Designing a minibinder against a bacterial four-helix bundle protein

The surface this binder covers on the target, a bacterial four-helix bundle protein, has three parts: the N-terminal segment, a loop and its flanking helices rich in aromatic side chains, and one face of the C-terminal helix. The 66-residue binder meets it with three strands, a helix and its tail. All structures here are computed, and every verdict on binding comes from a prediction about the interface rather than a measurement.

Target sequence: MHVNKLEDLIVWQEAKKLLIDVYSLTKKFPADEKYNLVKHIKECARNIPGNIAEGFGRFHYQDSARFYRIARGSLNELKSDIYCSLDLSYIDKADFENISKQVEYVGKLLNGTVRSLNKFNTNH

Starting binder: MKLKKYFALARTPSGEIKEAEFLVETPDDIEADEDYIADRVDEVKERVYKKFPNVEVSHALPIKDN

A model of the two together, with the target as the first chain:
């Protein structure tokens, strides 16, 4: 049914692109971060498209919005980890700016999605 | 101006699911803008109400053209 539309969702596609680029970026990190910062970054990156998919699978706007807000939270955690990665010198400025642009773009799409669901109450 | 496809999901009071897709005019080269997205959602919601009376819209989201 509408689950078949997930792969067409712009916000999900951009979250998945961010995931792919973040996973590639973590290959530069020191090996001793594998089960620490890299693990957390990868977890946050997966949670964004995962919670978007969960919200999209719901039939009530309140359920959908809950998961979209969780995805937004994971995006903010990822943003914090990317700043820390720059400060720890694990990534250079060009990598930071590229990922930061994607984080901002996905954030705007998530914010628009959450606001759109708030407009879908039954009061029309 | 270009046309952006939106997917809409709505429910009747009895719980029947209604799906629709609409083409909505969007300026070329516009970056994601949450205010603009919200305005387009309002247009999609109005089109859903015209097509399906007495529904609650639970999704209206841009999708890629295929």
């Amino acid at each position: 049914m509408h689950v078949n539309k997930l792969e067409d969702l712009i916000v999900w596609q951009e979250a998945k692109k961010l995931l792919i680029d973040v996973y590639s970026l973590t290959k530069k990190f020191p090996a001793d971060e594998k089960y620490n910062l890299v693990k957390h970054i990868k977890e946050c990156a997966r949670n964004i498209p995962g919670n978007i998919a969960e919200g999209f699978g719901r039939f009530h706007y309140q359920d959908s919005a809950r998961f979209y807000r969780i995805a937004r939270g994971s995006l903010n955690e990822l943003k914090s980890d990317i700043y820390c990665s720059l400060d720890l010198s694990y990534i250079d400025k060009a990598d930071f700016e590229n990922i930061s642009k994607q984080v901002e773009y996905v954030g705007k799409l998530l914010n628009g999605t959450v606001r759109s669901l708030n407009k879908f109450n039954t009061n029309h | 101006m270009k046309l952006k496809k939106y997917f809409a999901l709505a429910r009747t009071p009895s719980g029947e699911i209604k799906e629709a897709e609409f083409l909505v005019e969007t300026p070329d080269d516009i970056e994601a803008d949450e205010d603009y997205i919200a305005d387009r959602v309002d247009e999609v919601k109005e089109r859903v109400y015209k097509k399906f009376p007495n529904v609650e819209v639970s999704h209206a989201l841009p999708i890629k053209d295929n």

Each mutant is compared with the parent, meaning the best design so far. Replacements are always in the binder, and target residues are labelled as such.

1. Phe7→Glu and Tyr49→Leu. Phe7, on the first strand, rests against target His2, Lys5 and Phe56, while Tyr49, in the helix, has no steady partner. The mutant is predicted to bind worse, and the parent stays. No reliable complex emerges. Putting a carboxylate where a ring lay against another ring is plausibly costly, though this pair alone cannot assign the blame.

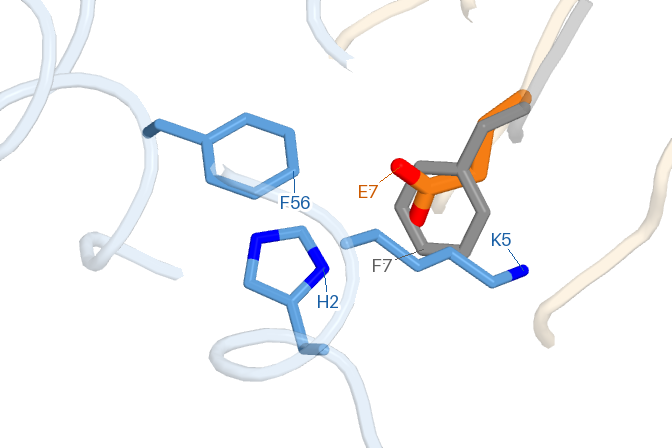
Phe7→Glu, with the old side chain in gray, the new one in orange, and target His2, Lys5 and Phe56 in blue. Dashes in these pictures mark polar contacts in a single prediction; the discussion ignores those that don't recur across predictions.

2. Phe7→Leu and Glu56→Leu. The same Phe7 site changes along with Glu56, which touches target Tyr61 from the third strand. Predicted binding is about the same, so neither replacement is kept. Leu7 still meets target Lys5 and Phe56 but not His2, and Leu56 contacts target Asn118 instead. Position 7 apparently can do without a ring if a suitable hydrophobic group remains.

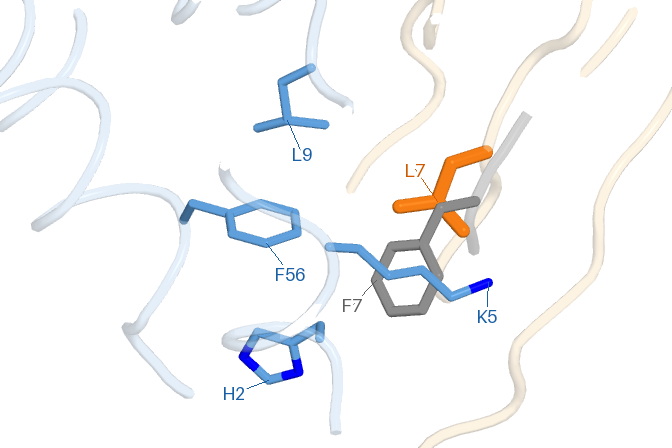
Phe7→Leu beside target His2, Lys5, Leu9 and Phe56.

3. Asp35→Ile and Ile63→Ser. Asp35 in the helix forms a salt bridge with target Arg115, and Ile63 in the tail lies against target Asp8 and Leu9. The calculation disfavors this mutant and cannot place it with confidence. It gives up a charge pair and a hydrophobic side chain at once, and either loss could be responsible.

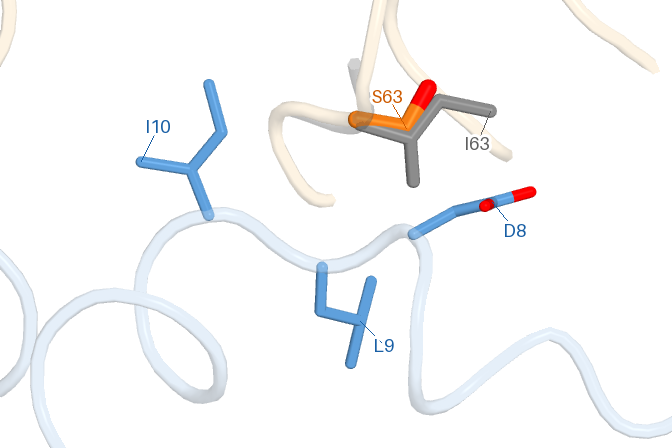
Ile63→Ser with target Asp8, Leu9 and Ile10.

4. Glu21→Arg and Asp35→Lys. Both reverse a charge in a salt bridge: Glu21, on the second strand, pairs with target Lys5, and Asp35 with target Arg115. The prediction is essentially unchanged, and the parent is retained. Arg21 only grazes target Val3, and Lys35 finds no lasting partner. Both bridges seem dispensable, perhaps because water competes well for such charges. That shifts suspicion in mutant 3 toward Ile63→Ser.

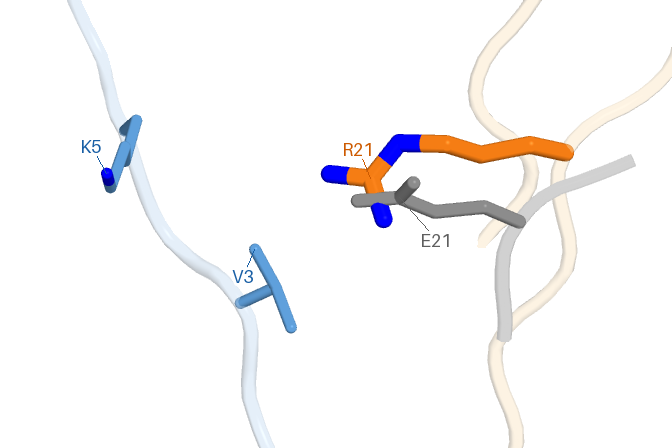
Glu21→Arg near target Val3 and Lys5.

5. Leu9→Gln and Tyr49→Leu. Leu9, on the first strand, touches target His2 and Phe59, whereas Tyr49 has no consistent contact. The calculation has no real preference, and the pair is not adopted. Gln9 keeps the contact with target Phe59, presumably through its methylene groups, and Leu49 stays unengaged. Since Tyr49→Leu is tolerated here, Phe7→Glu is the likelier problem in mutant 1.

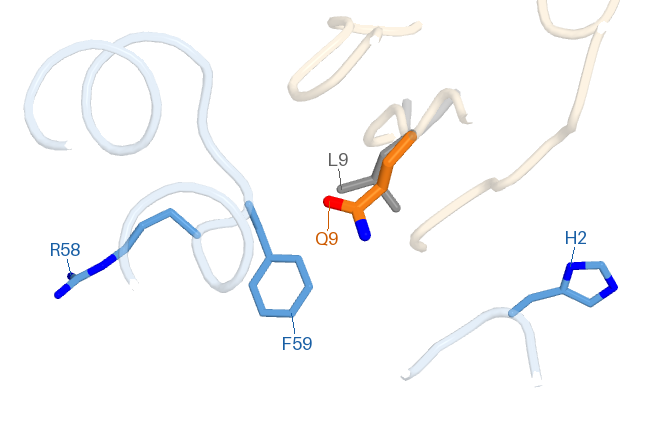
Leu9→Gln with target His2, Arg58 and Phe59.

6. His59→Ser and Ile63→Trp. His59, on the third strand, sits against target Phe56 and hydrogen-bonds to target Ser64 and the Arg58 backbone. Ile63 covers target Asp8 and Leu9. Binding is predicted to be worse, with no dependable binding geometry. Serine is probably too short to do the histidine's work, and tryptophan may crowd the tail's site, but the effects cannot be separated.

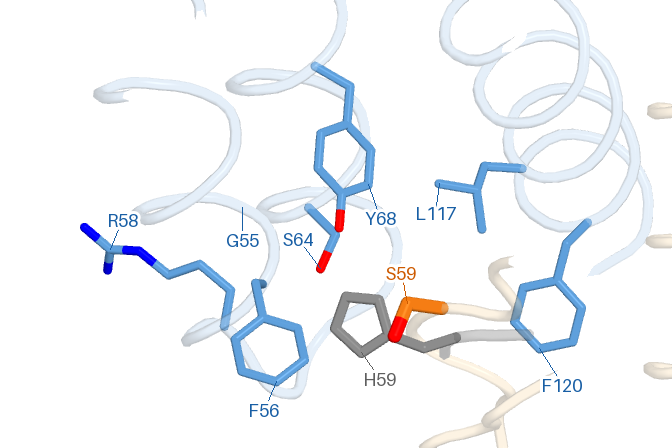
His59→Ser amid target residues including Phe56, Arg58, Ser64 and Tyr68.

7. Lys45→Trp and Ile63→Phe. Aromatic rings replace Lys45, which leans from the helix onto target Phe120, and Ile63, next to target Asp8 and Leu9. This combination is disfavored by the calculation. Its placement is too uncertain to read contacts from. One or both sites may lack room for a ring, so added hydrophobic bulk does not seem to be enough.

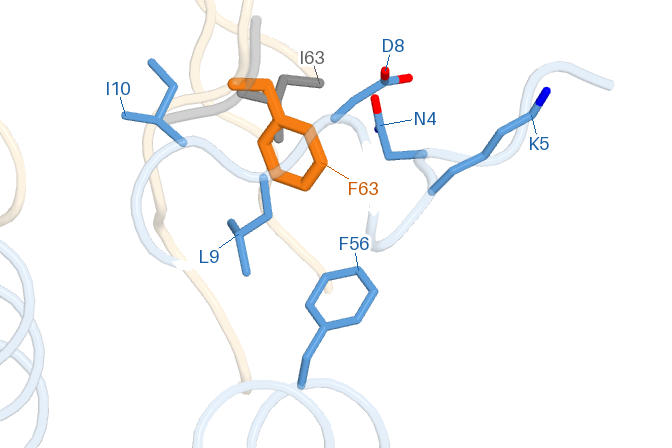
Ile63→Phe with target residues including Asp8, Leu9, Ile10 and Phe56.

8. Arg11→Ile and Asp29→Val. Arg11, on the first strand, lies on target Phe59 and hydrogen-bonds to target His60. Asp29 is in a loop with no steady target contact. The mutant is predicted to bind better and becomes the parent. Ile11 packs against target His60, while Val29 remains unengaged. Elsewhere, Lys45 hydrogen-bonds to the backbone of target Phe120, Tyr49 engages target Asn121, and Glu56 leaves target Tyr61. A β-branched isoleucine suits a strand and may fit the histidine ring well, but Val29 could also contribute indirectly.

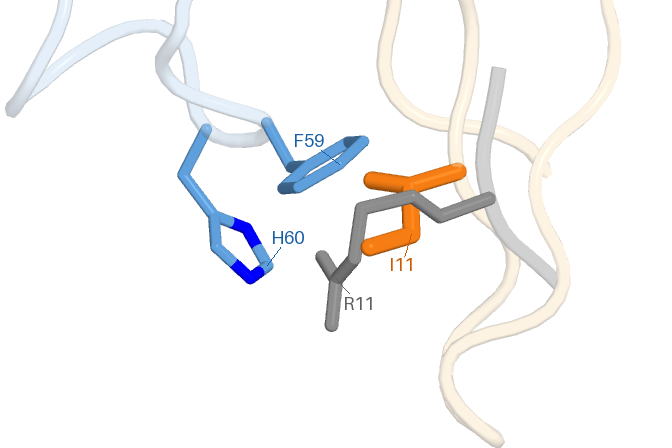
Arg11→Ile beside target Phe59 and His60.

9. Phe7→Trp and Ile17→Glu. Phe7 contacts target His2, Lys5 and Phe56, and Ile17 reaches target Phe59 from the second strand. Against the new parent, the pair is predicted to bind worse. Trp7 retains only target Phe56, Glu17 still touches target Phe59, and Tyr49 and Asn54 lose contacts near the target's C terminus. The indole may fit poorly, and a carboxylate is probably a worse neighbor for a phenyl ring than isoleucine is.

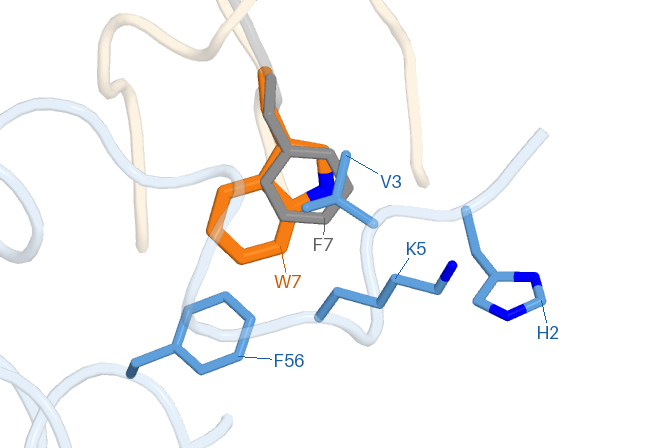
Phe7→Trp with target His2, Val3, Lys5 and Phe56.

10. Phe7→His and Glu21→Gln. Both old residues meet target Lys5, Glu21 through its salt bridge and Phe7 while also touching target His2 and Phe56. The mutant is disfavored by the calculation, which settles on no trustworthy arrangement. Since mutant 4 tolerates losing that bridge, the more polar ring at position 7 is the stronger suspect.

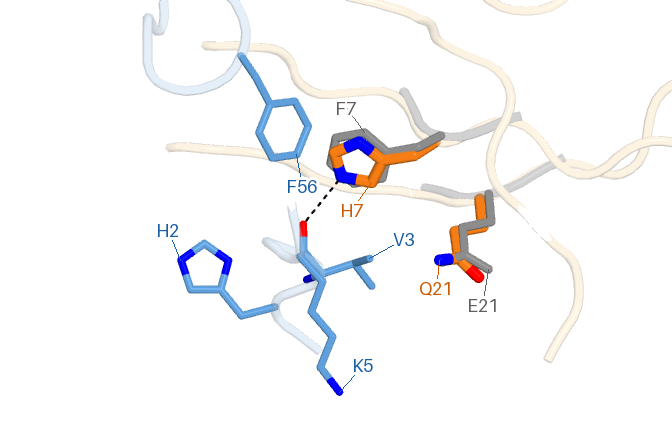
Phe7→His and Glu21→Gln near target His2, Val3, Lys5 and Phe56.

11. Val41→Ala and Lys45→Asp. In this parent, Val41 in the helix rests on target Ser116 and Leu117. Lys45 lies along target Leu117 and Asn121 and hydrogen-bonds to the backbone of target Ser116 and Phe120. The prediction is for worse binding, and no convincing complex forms. Alanine likely leaves a gap between the helices, while aspartate brings a negative charge close to nonpolar side chains and backbone carbonyls.

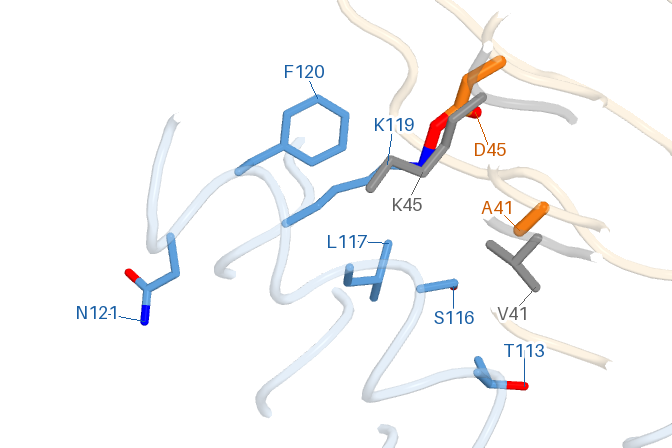
Val41→Ala and Lys45→Asp facing target residues including Ser116, Leu117, Phe120 and Asn121.

12. Ser58→Val and Ile63→Ala. Ser58, on the third strand, hydrogen-bonds to the backbone of target Phe59 and touches target His60. Ile63 still adjoins target Asp8 and Leu9. The calculation favors the parent and leaves the mutant's position uncertain. Valine has no hydroxyl for the hydrogen bond, and alanine offers much less packing surface than isoleucine, so both may cost something.

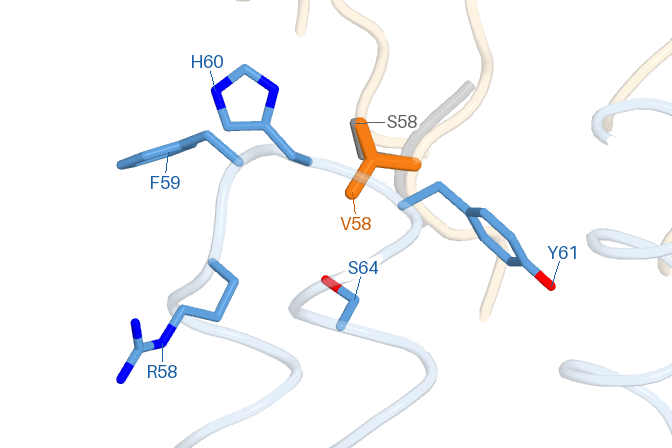
Ser58→Val with target Arg58, Phe59, His60, Tyr61 and Ser64.

13. Pro53→Ser and Ser58→Leu. Pro53, in a loop, just brushes target Asn123, and Ser58 engages target Phe59 and His60. This mutant is predicted to bind worse. Ser53 has no stable contact. Leu58 packs against target Phe59 and His60 without the hydrogen bond, and Ile11 loses target His60. Together with mutant 12, this suggests that position 58 suits a small hydrogen-bonding residue, although removing the proline could also loosen its loop.

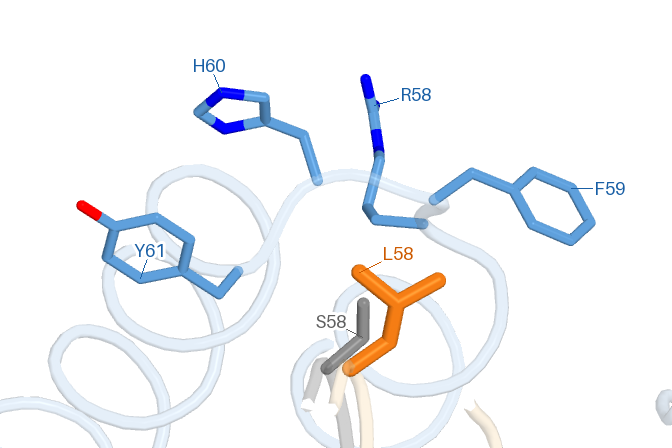
Ser58→Leu beside target Arg58, Phe59, His60 and Tyr61.

14. Glu34→Ile and Tyr49→Phe. Glu34, early in the helix, touches target Lys108, hydrogen-bonds to target Asn111 and pairs with target Arg115. Tyr49 now lies along target Asn121 to Asn123 and hydrogen-bonds to the backbone of target Phe120, Asn121 and Thr122. Predicted binding is far worse, and the mutant cannot be positioned reliably. Removing polar groups from both ends of the helix probably frees it from the target, but the share of each replacement is unknown.

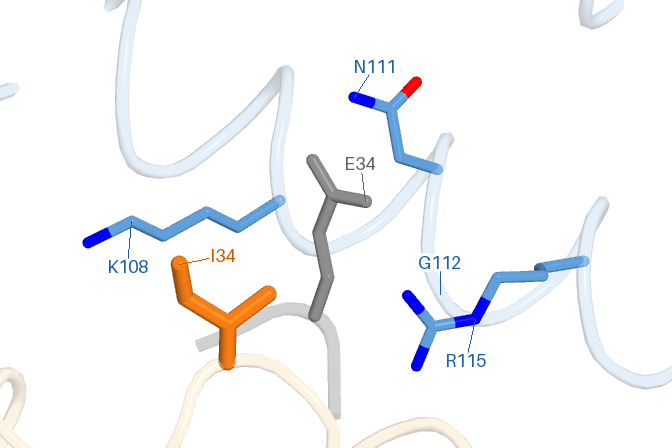
Glu34→Ile, with the mutant laid onto the parent's pose, near target Lys108, Asn111, Gly112 and Arg115.

15. Phe7→Tyr and Asn54→Gln. Phe7 sits against target His2, Lys5 and Phe56, and the loop residue Asn54 makes a backbone hydrogen bond with target Asn123. The calculation rates the two designs about level, and the parent stays. Tyr7 keeps the phenylalanine's partners, so the site seems to accommodate a hydroxyl. Gln54 has no steady contact and His59 loses its bond to target Ser64, apparently at little net cost.

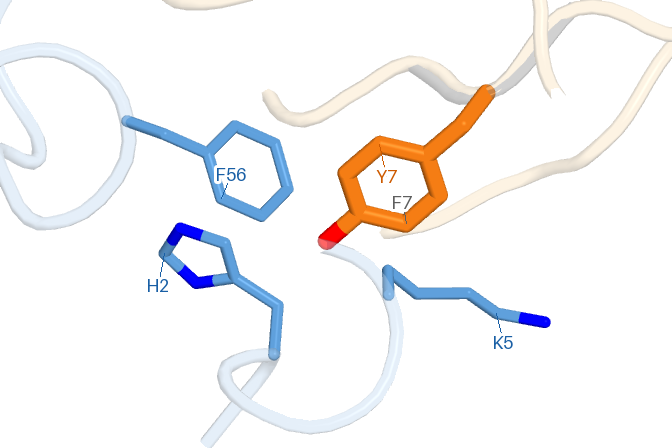
Phe7→Tyr with target His2, Lys5 and Phe56.

16. Ala32→Met and Lys45→Val. Ala32, in the loop before the helix, touches target Tyr105. Lys45 runs along target Leu117 and Asn121 and bonds to the nearby target backbone. The mutant is strongly favored by the calculation, and both replacements are kept. Met32 only skims target Lys108, while Val45 packs against target Phe120. Asp42 and Glu46 also gain contact with that ring, Val41 reaches target Thr113, and Tyr49 gives up its bonds to target Asn121 and Thr122. A compact nonpolar side chain may let the helix seat more snugly, though Val45 is not tested apart from Met32. That those Tyr49 bonds can go also points toward Glu34 in mutant 14.

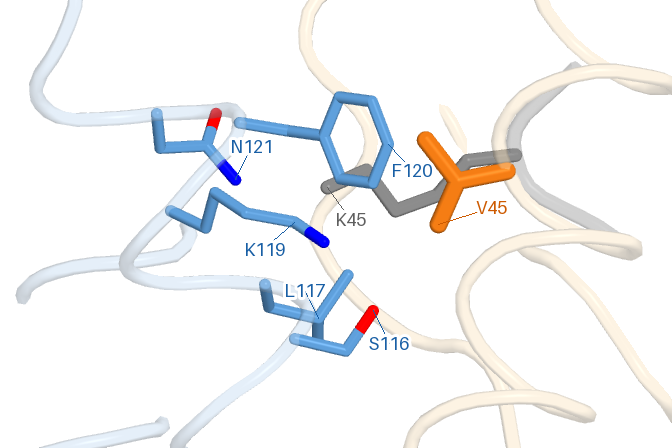
Lys45→Val facing target Ser116, Leu117, Lys119, Phe120 and Asn121.

The best design overall is mutant 16, which carries Arg11→Ile, Asp29→Val, Ala32→Met and Lys45→Val. It is predicted to bind far better than the starting binder, with a confidently modelled interface.

Final binder: MKLKKYFALAITPSGEIKEAEFLVETPDVIEMDEDYIADRVDEVVERVYKKFPNVEVSHALPIKDN

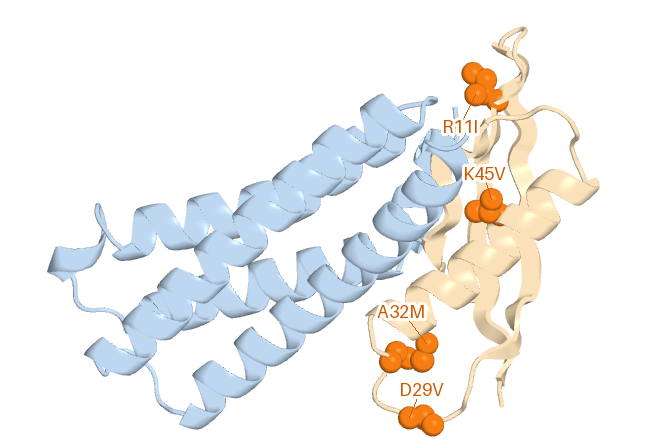
The final complex, with the target in pale blue, the binder in pale orange, and side chains that differ from the start as orange spheres.

Along the target's C-terminal helix, the predictions favor compact nonpolar side chains: Ile37 and Ala38 over target Gly112, Val41 against target Thr113 and Ser116, and Val45 on target Phe120. Glu34 adds polar contacts with target Asn111 and Arg115. Around target Phe56, Phe59 and His60, they favor hydrophobic Ile11 and Ile17 together with Ser58 and His59, which hydrogen-bond to the target backbone. Near the target's N terminus, position 7 accepts Phe, Tyr or Leu, Leu61 and Ile63 cover target Leu9, and Pro62 and Lys64 pair backbone to backbone with target Ile10 and Asp8.

Because the replacements come in pairs, what to avoid is an inference. The predictions argue against Glu, His or Trp at 7, Glu at 17, Ile at 34, Ala at 41, Asp or Trp at 45, hydrophobic residues at 58 and Ser at 59. Every mutant that shrinks or enlarges Ile63 is also disfavored. The salt bridges from Glu21 and Asp35 appear to matter less to predicted binding than well-sized packing groups and the hydrogen bonds to the backbone of the target's aromatic loop.